# Tuning a nanobody against a 3-dehydroquinate synthase N-terminal domain-containing protein

Our target was a 3-dehydroquinate synthase N-terminal domain-containing protein from Erysipelotrichales, and the chain we used may represent just one domain of it.

Target sequence: MSETKKRVYTGRGITRKLKAYIPETDNMMILCETSVCEAVVNRICHQFPQAAVYMAVTSQHMNTFDAMEAIVHFLYHKGFRKHSSMLIVGGQQLKALGGFTASSYYCGIDYMYIPVSEQLTQHDRADICGIDLLGITDVLQAAYAPCAVFQDAEIFELMNAESYDF

The binder was a nanobody of 121 residues.

Starting design: QVQLQESGGGLVQAGGSLRLSCAASGRTIFIYARGWFRQAPGKEREFVAAINLGRDKTNYADSVKGRFTISRDNAKNTVYLQMNSLKPEDTAVYYCAARALGEDGTWSSYWGQGTQVTVSS

Predicted structure:
């Protein structure tokens, strides 16, 4: 059973100065997904130039064992070990995928979560992270809370950005 | 690095249809969006259509709305542009594009070589 030390920060613009809330950024992975707009990705990634960025493909069934294996492969080959951390930016399925991976990687690494819509702030109360396997939804589960959640209405507003800069 | 290859261009009479394809190949990188642009002789390259691969959100230039449809086949790493009700004004070299994010958090844009579409009256 994991111990919950979750801190929920709520406020407009708190994601502009994430370093004020995240004291250790060495060996940090930023886990994003393709449904997250470029403006939000830039808001987060520009603050952590030494972090390694992983962009998962958004899909209805993205929280799979194969996706978890790919994330573990990424962490391991970047040299991130038991003192690494994960900053998750996206939806509920990405949080489940990243949170489950964090719970099992070297007996657990810390993760933090930035929801990208107001609706997502209502769905994280149980902190159950599920992985699909053998075509069975959430057959693997971990009760593993993020150490921080950053709820910022500016992120929700940025997600309405529509431009592509090719 | 991503390489993009267009195909499906050619000569067609006004009112006709063509389907362009753009296959992506090369080293694995995180592709965020795919798009189509076109350039007629003597004009600047203009936006035609784009699709965000994670949101399935499409955008179209006003001049092609209702006539052109962008779509994708992720298994083949390919995007398509279905062009219906073609007009002589659609005559151009059509380029596909990709927008990708690197593991260091930097964005890159990739372009194909282009395929000629000619619409005769």
């Amino acid at each position: 059973m994991s111990e919950t030390k979750k801190r929920v920060y709520t406020g407009r613009g708190i994601t502009r100065k994430l370093k004020a809330y995240i004291p250790e950024t060495d060996n940090m992975m930023i886990l994003c997904e393709t449904s997250v707009c470029e403006a939000v990705v830039n808001r987060i990634c520009h603050q952590f130039p030494q972090a390694a960025v992983y962009m998962a493909v958004t899909s209805q069934h993205m929280n799979t064992f194969d996706a978890m294996e790919a994330i573990v492969h990424f962490l391991y080959h970047k040299g991130f070990r038991k003192h690494s951390s994960m900053l998750i930016v996206g939806g509920q399925q990405l949080k489940a995928l990243g949170g489950f991976t964090a719970s099992s990687y070297y007996c657990g690494i810390d993760y933090m979560y930035i929801p990208v819509s107001e609706q997502l702030t209502q769905h994280d109360r149980a902190d159950i992270c599920g992985i699909d396997l053998l075509g069975i939804t959430d057959v693997l589960q971990a009760a593993y809370a993020p150490c921080a959640v950053f709820q910022d209405a500016e992120i929700f507003e940025l997600m309405n950005a529509e431009s592509y800069d090719f | 690095q991503v390489q993009l290859q267009e195909s499906g261009g050619g000569l067609v009479q006004a009112g006709g249809s063509l389907r362009l394809s753009c296959a992506a190949s090369g080293r694995t990188i995180f592709i965020y969006a795919r798009g189509w642009f076109r350039q007629a002789p003597g004009k600047e390259r203009e936006f035609v259509a784009a699709i965000n691969l994670g949101r399935d959100k499409t955008n179209y230039a006003d001049s092609v709305k209702g006539r052109f449809t962008i779509s994708r086949d992720n298994a083949k790493n390919t995007v398509y542009l279905q062009m219906n009700s073609l007009k002589p004004e659609d005559t151009a070299v059509y380029y596909c594009a990709a927008r990708a994010l690197g593991e260091d958090g930097t964005w890159s844009s990739y372009w194909g070589q282009g395929t000629q579409v000619t619409v005769s009256s």

Numbering runs sequentially along each chain, with no antibody scheme applied. All structures and binding effects here were computed, and only experiments could confirm them.

Let us look at the site. On the target, it took in a helical face bearing E38, V41 and N42, the neighbouring loops at T34–C37 and F48–A51, a strand carrying V53 and M55, and the tail from E162 to F166.

At the start, the nanobody's CDR1 lay against the target's T34 loop and strand, CDR2 met that loop and the tail, and CDR3 reached across the helix. The nanobody's F37, A50, A97 and W111 gathered around target F166. Each variant was built on the best design so far, which we will call the template, and compared with it.

## G35T + N52P

With G35T in CDR1 and N52P in CDR2, the modelled interface deteriorated sharply, and no reliable pose emerged. The binder's N52 had hydrogen-bonded to the backbone of target T34 and, through its own backbone, to target Y164. Proline lacks both the side-chain amide and the backbone NH, while threonine at 35 may have crowded target F166. Either could have been responsible, and we kept the starting template.

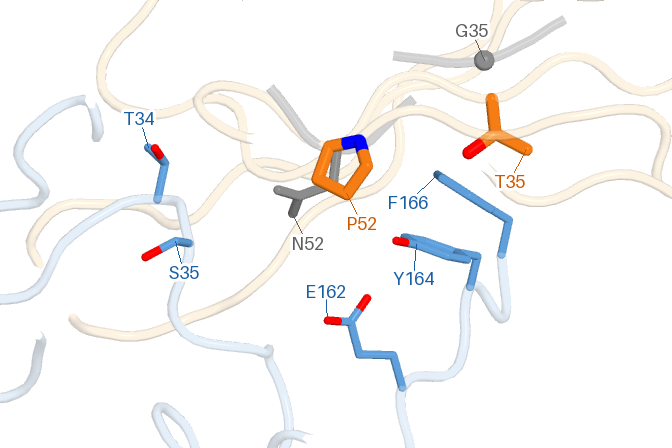
N52P and G35T near target T34, Y164 and F166, with old side chains in gray, new ones in orange and target residues in blue. Throughout, dashed lines are the polar contacts of just the one model drawn; the text follows the consensus of the predictions, so the two can differ.

## N52F + L53Y + R99Y

Combining N52F and L53Y in CDR2 with R99Y in CDR3 also made the modelled interface deteriorate severely. The binder's R99 had formed a salt bridge with target E38, hydrogen-bonded to the D165 backbone and rested against D165 and F166. Tyrosine could not supply that charge, phenylalanine could not make N52's side-chain hydrogen bond, and L53 had only grazed target T34. Without a dependable pose, we could not separate these effects.

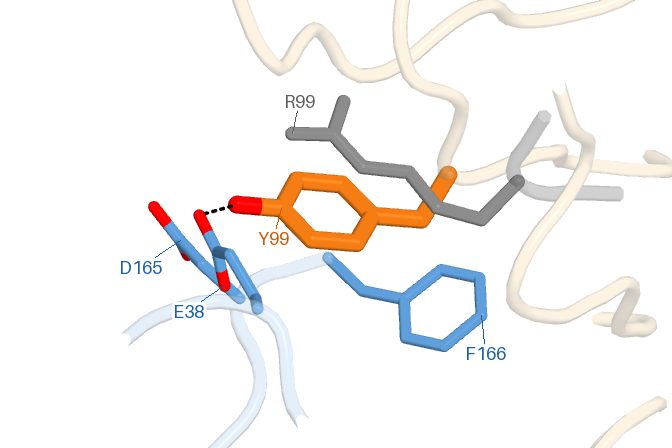
R99Y beside target E38, D165 and F166.

## F30Y + S108E

F30Y in CDR1 and S108E in CDR3 improved the modelled interface. Phenylalanine at 30 had touched target Y54 and M55, whereas tyrosine touched only Y54. Position 108 made no lasting contact before or after. Elsewhere, the binder's N59 settled against target Y164 as its Y32 and A33 moved off that ring. These contacts offered no clear explanation for the gain, but both mutations went into the template.

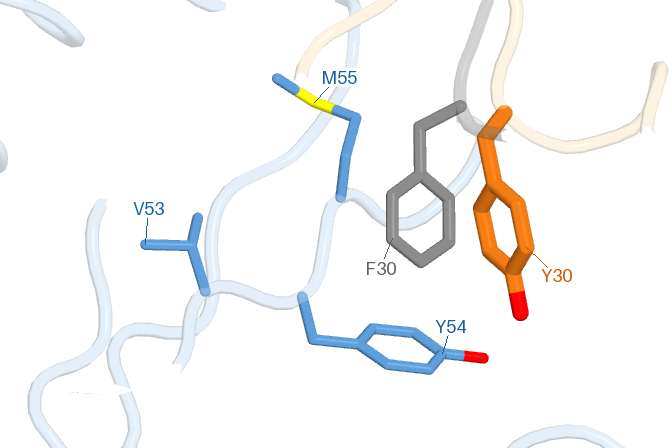
F30Y alongside target V53, Y54 and M55.

## Y30L + G54R + R55S

The modelled interface deteriorated badly under Y30L in CDR1 with G54R and R55S in CDR2, leaving no trustworthy pose. The binder's Y30 had leaned on target Y54, and its R55 had lain against target S35 and hydrogen-bonded to the M159 backbone. Serine was probably too short to do the same. Meanwhile, arginine at 54 put a long side chain where glycine had just brushed target T34, S35 and T58, so crowding was also possible.

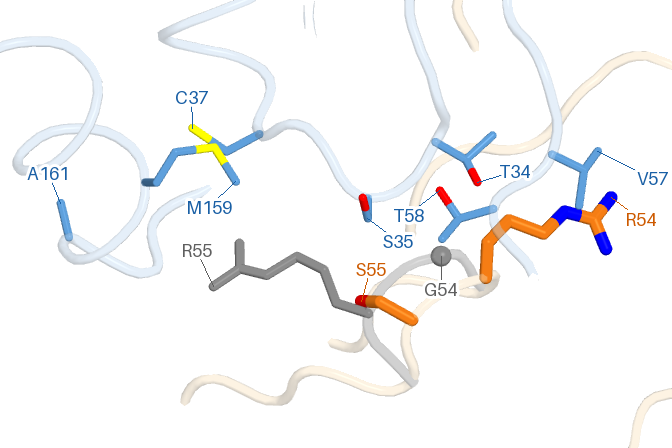
G54R and R55S near target T34, S35, T58 and M159.

## Y30F + Y32N + W107F

Next came Y30F and Y32N in CDR1 with W107F in CDR3, and the modelled interface deteriorated. The binder's Y32 had rested on target T34 and C37 and hydrogen-bonded to the backbone of V36 and E38; asparagine reached only E38. Phenylalanine at 107 stayed on the target helix but gave up tryptophan's hydrogen bonds to E38 and N42, while F30 moved onto target T34 and M55.

The pose shifted too, costing the binder's E103 its backbone pairing with target V53. Shrinking Y32 was a plausible cause, though it was never tested alone.

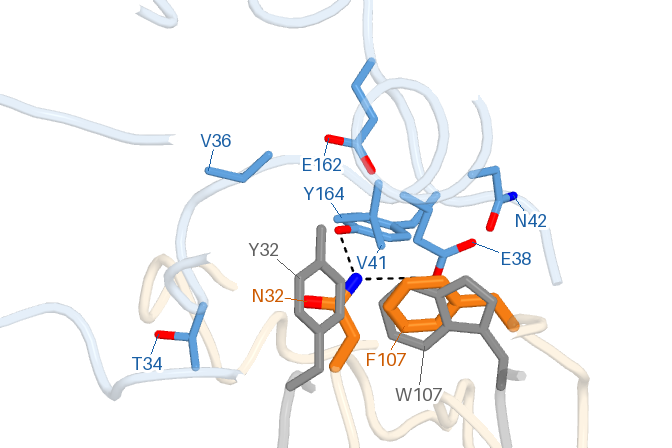
Y32N and W107F with target T34, V36, E38, V41 and N42.

## G105K

On its own, G105K in CDR3 caused the modelled interface to deteriorate. Locally it looked attractive: glycine had hardly reached target V53, whereas lysine lay against it and hydrogen-bonded to the backbone of target P49 and A51. But over in CDR1, Y32 lost its contact with target T34 and its hydrogen bonds to V36 and E38. Those losses may have outweighed the gains, and the template stayed as it was.

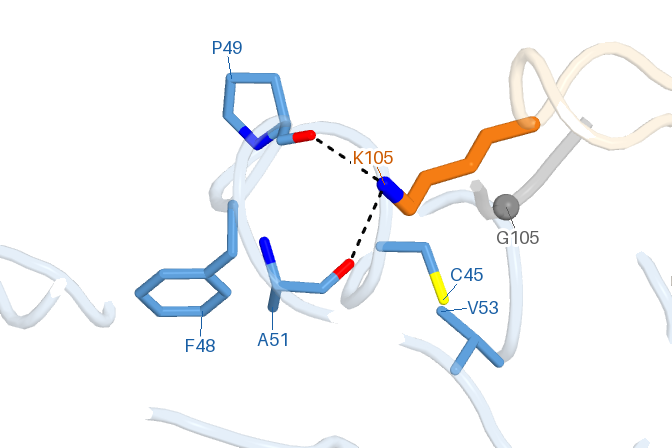
G105K beside target P49, A51 and V53.

## K57T + G105K + W107F

When G105K was joined by K57T in CDR2 and W107F in CDR3, the modelled interface improved. Lysine again hydrogen-bonded to the backbone of target P49 and A51, and now lay along C45, P49 and V53. F107 covered target E38, V41 and N42 without tryptophan's hydrogen bonds. At 57, a lysine that scarcely met target E162 and Y164 became a threonine with no persistent contact.

So a mutation that hurt alone was part of a helpful combination. Perhaps the smaller ring at 107 let CDR3 seat its new lysine better, but we could not disentangle that from K57T. All three were carried forward.

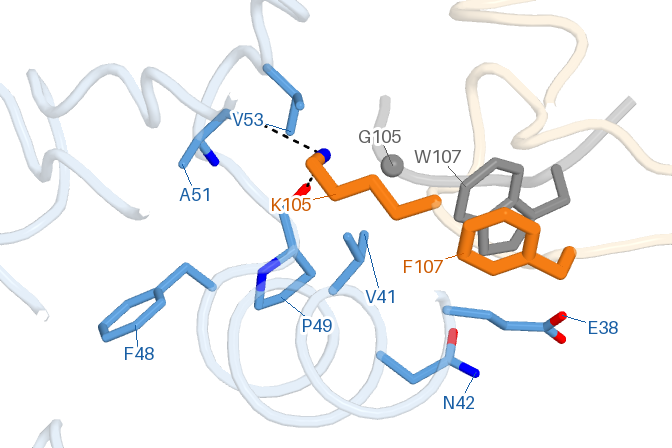
G105K and W107F against target E38, V41, N42, P49, A51 and V53.

## L101F + F107R

Two CDR3 mutations, L101F and F107R, brought a steep deterioration of the modelled interface, with no convincing pose. Both original side chains had touched target V41, and F107 had also covered E38 and N42. Arginine might have seemed a natural partner for E38, but it replaced a ring over a partly nonpolar patch. That exchange, or extra bulk at 101, may have unseated the loop.

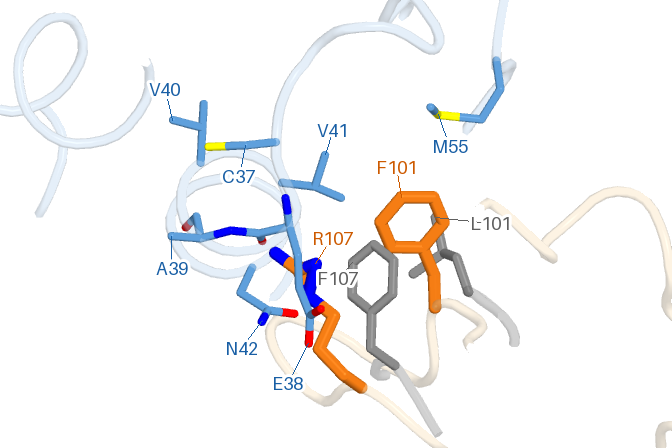
F107R and L101F, laid onto the earlier design's pose, near target E38, V41, N42 and M55.

## G54L + S109D

The modelled interface deteriorated greatly with G54L in CDR2 and S109D in CDR3. Again the pose was uncertain, so we could only reason from the template. Leucine added bulk beside target T34 and S35. Aspartate placed a negative charge where serine had touched target F166, an unpromising match for a hydrophobic ring.

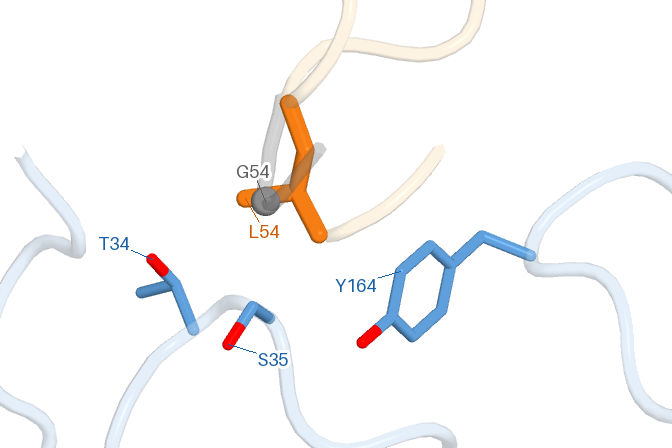
G54L near target T34, S35 and Y164.

## A33L

A single CDR1 mutation, A33L, improved the modelled interface by a wide margin. Alanine had already touched target Y164 and F166, and leucine kept the same partners. The likely explanation was fit: a larger, branched hydrocarbon could fill more of the space beside those rings. The binder's K105 also gained a hydrogen bond to the target F48 backbone, although some packing was lost elsewhere, including the binder's N52 against target Y164. L33 joined the template.

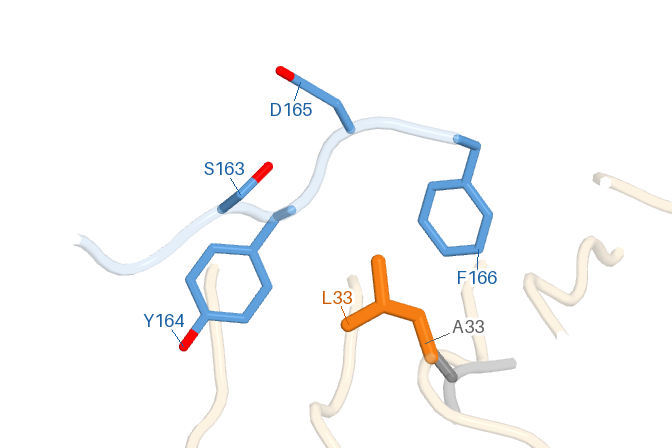
A33L beside target Y164 and F166.

## R55L

Changing R55 to leucine in CDR2, R55L, made the modelled interface deteriorate. In this template, arginine had hydrogen-bonded to the backbone of target S35 and M159 and formed a salt bridge with E162. Leucine still touched S35 and E162 but could make none of those polar interactions, and the binder's T57 lost its hydrogen bond to E162 as well. This lone mutation suggested that the charged tip mattered more than simply occupying the space.

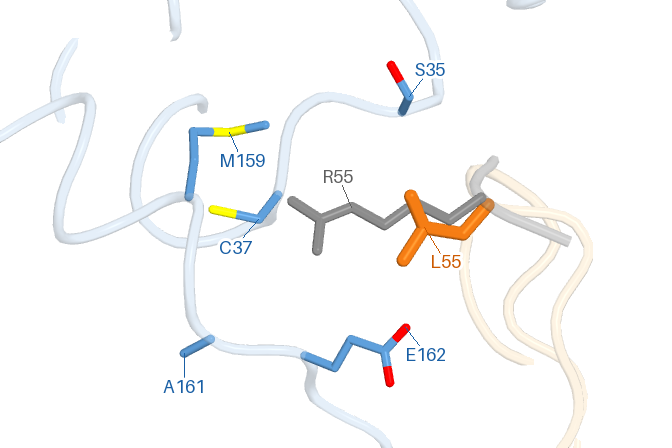
R55L among target S35, M159 and E162.

## G54L + R55S

With G54L + R55S, both in CDR2, the deterioration of the modelled interface was large. Leucine at 54 did make contact with target T34, but serine at 55 held on to nothing steadily, giving up arginine's links to target S35, M159 and E162. That loss probably contributed, and leucine may have strained the loop besides.

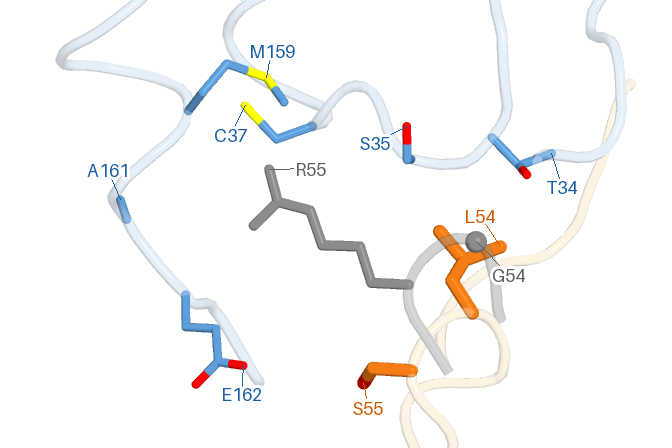
R55S and G54L near target T34, S35, M159 and E162.

## G54S + S109R

For G54S in CDR2 with S109R in CDR3, the modelled interface deteriorated. Serine at 54 added hydrogen bonds to the backbone of target T34, S35 and V36, and arginine at 109 pressed on target F166, which the old serine had only skimmed. Yet the binder's R55 lost its hold on target S35 and its salt bridge with E162. The new contacts seem to have come at the expense of more valuable ones.

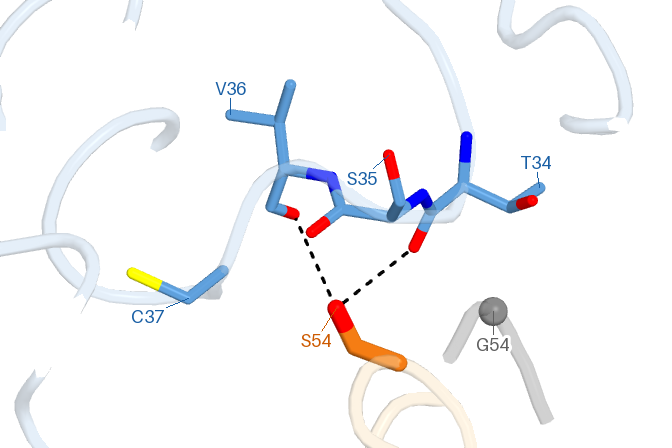
G54S beside target T34, S35 and V36.

## L33Y

The CDR1 mutation L33Y led the modelled interface to deteriorate. Like leucine, tyrosine lay against target Y164 and F166, and it added a hydrogen bond to the target S163 backbone. However, the binder's Y32 came off target E38, and its K105 lost the bond to target F48. The rigid ring may have been too large to fit without disturbing its surroundings.

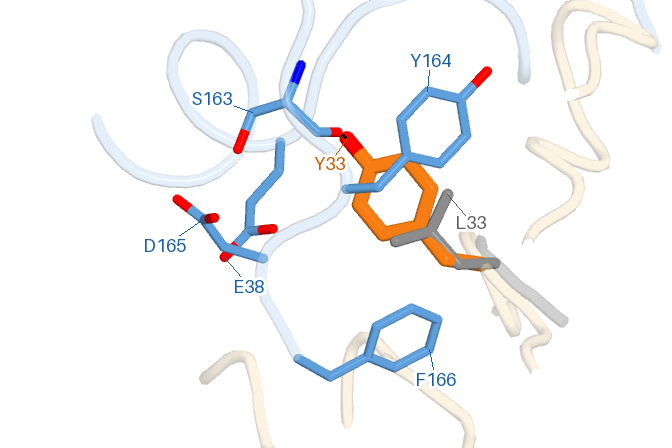
L33Y with target S163, Y164 and F166.

## Y30K + L33F

Under Y30K + L33F, both in CDR1, the modelled interface deteriorated drastically, and no credible pose remained. Lysine replaced a ring that had rested on target T34 and M55, while phenylalanine brought aromatic bulk to the space beside target Y164 and F166. The result was consistent with a size limit at 33, but the charge at 30 could equally have been the cause.

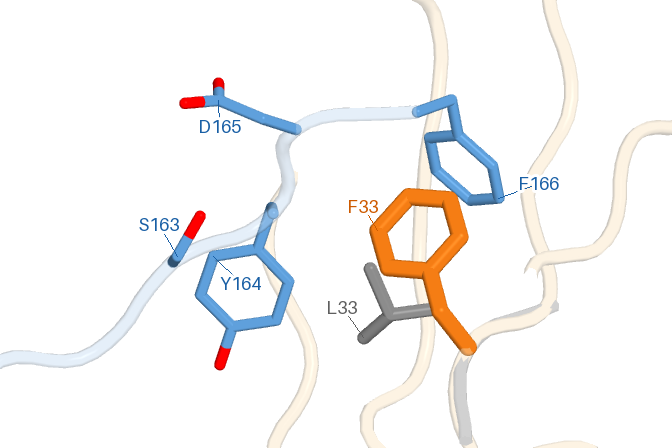
L33F, laid onto the earlier design's pose, near target Y164 and F166.

## What this target wants from a binder

The best design overall was the template reached with A33L, carrying F30Y + A33L + K57T + G105K + W107F + S108E. Its modelled interface was far better than the starting one and was predicted with confidence.

Final design: QVQLQESGGGLVQAGGSLRLSCAASGRTIYIYLRGWFRQAPGKEREFVAAINLGRDTTNYADSVKGRFTISRDNAKNTVYLQMNSLKPEDTAVYYCAARALGEDKTFESYWGQGTQVTVSS

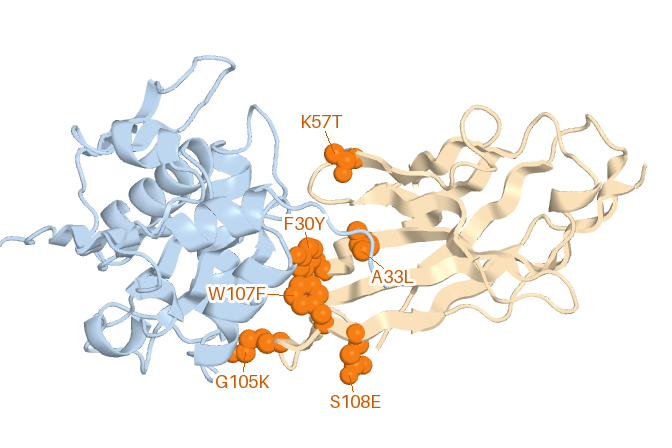
The final complex, with the target in pale blue, the binder in pale orange and side chains that differ from the start as orange spheres.

So what did the predictions favor? First came a snug hydrophobic seat for target Y164 and F166, supplied by the binder's L33, F37, A50, A97 and W111. At 33, leucine did better than either the smaller alanine or the larger tyrosine.

Around that seat, they favored arginine at binder position 55, bridging to target E162 and the nearby backbone. The best design also retained R99 opposite target E38, tyrosines at 30 and 32, and N52 and G54 in CDR2, although these were only ever changed in combination. In CDR3, the preferred arrangement had phenylalanine at 107 over target V41 and lysine at 105 reaching the target's F48–A51 backbone, a pairing that helped together with T57.

The predictions argued against removing the charge at binder position 55 or putting a ring at 33. More tentatively, they discouraged side chains at 54, replacing N52 or R99, and charges at 30, 107 or 109. Above all, they favored new contacts that left the important existing ones in place, since several variants gained hydrogen bonds and still had a poorer modelled interface.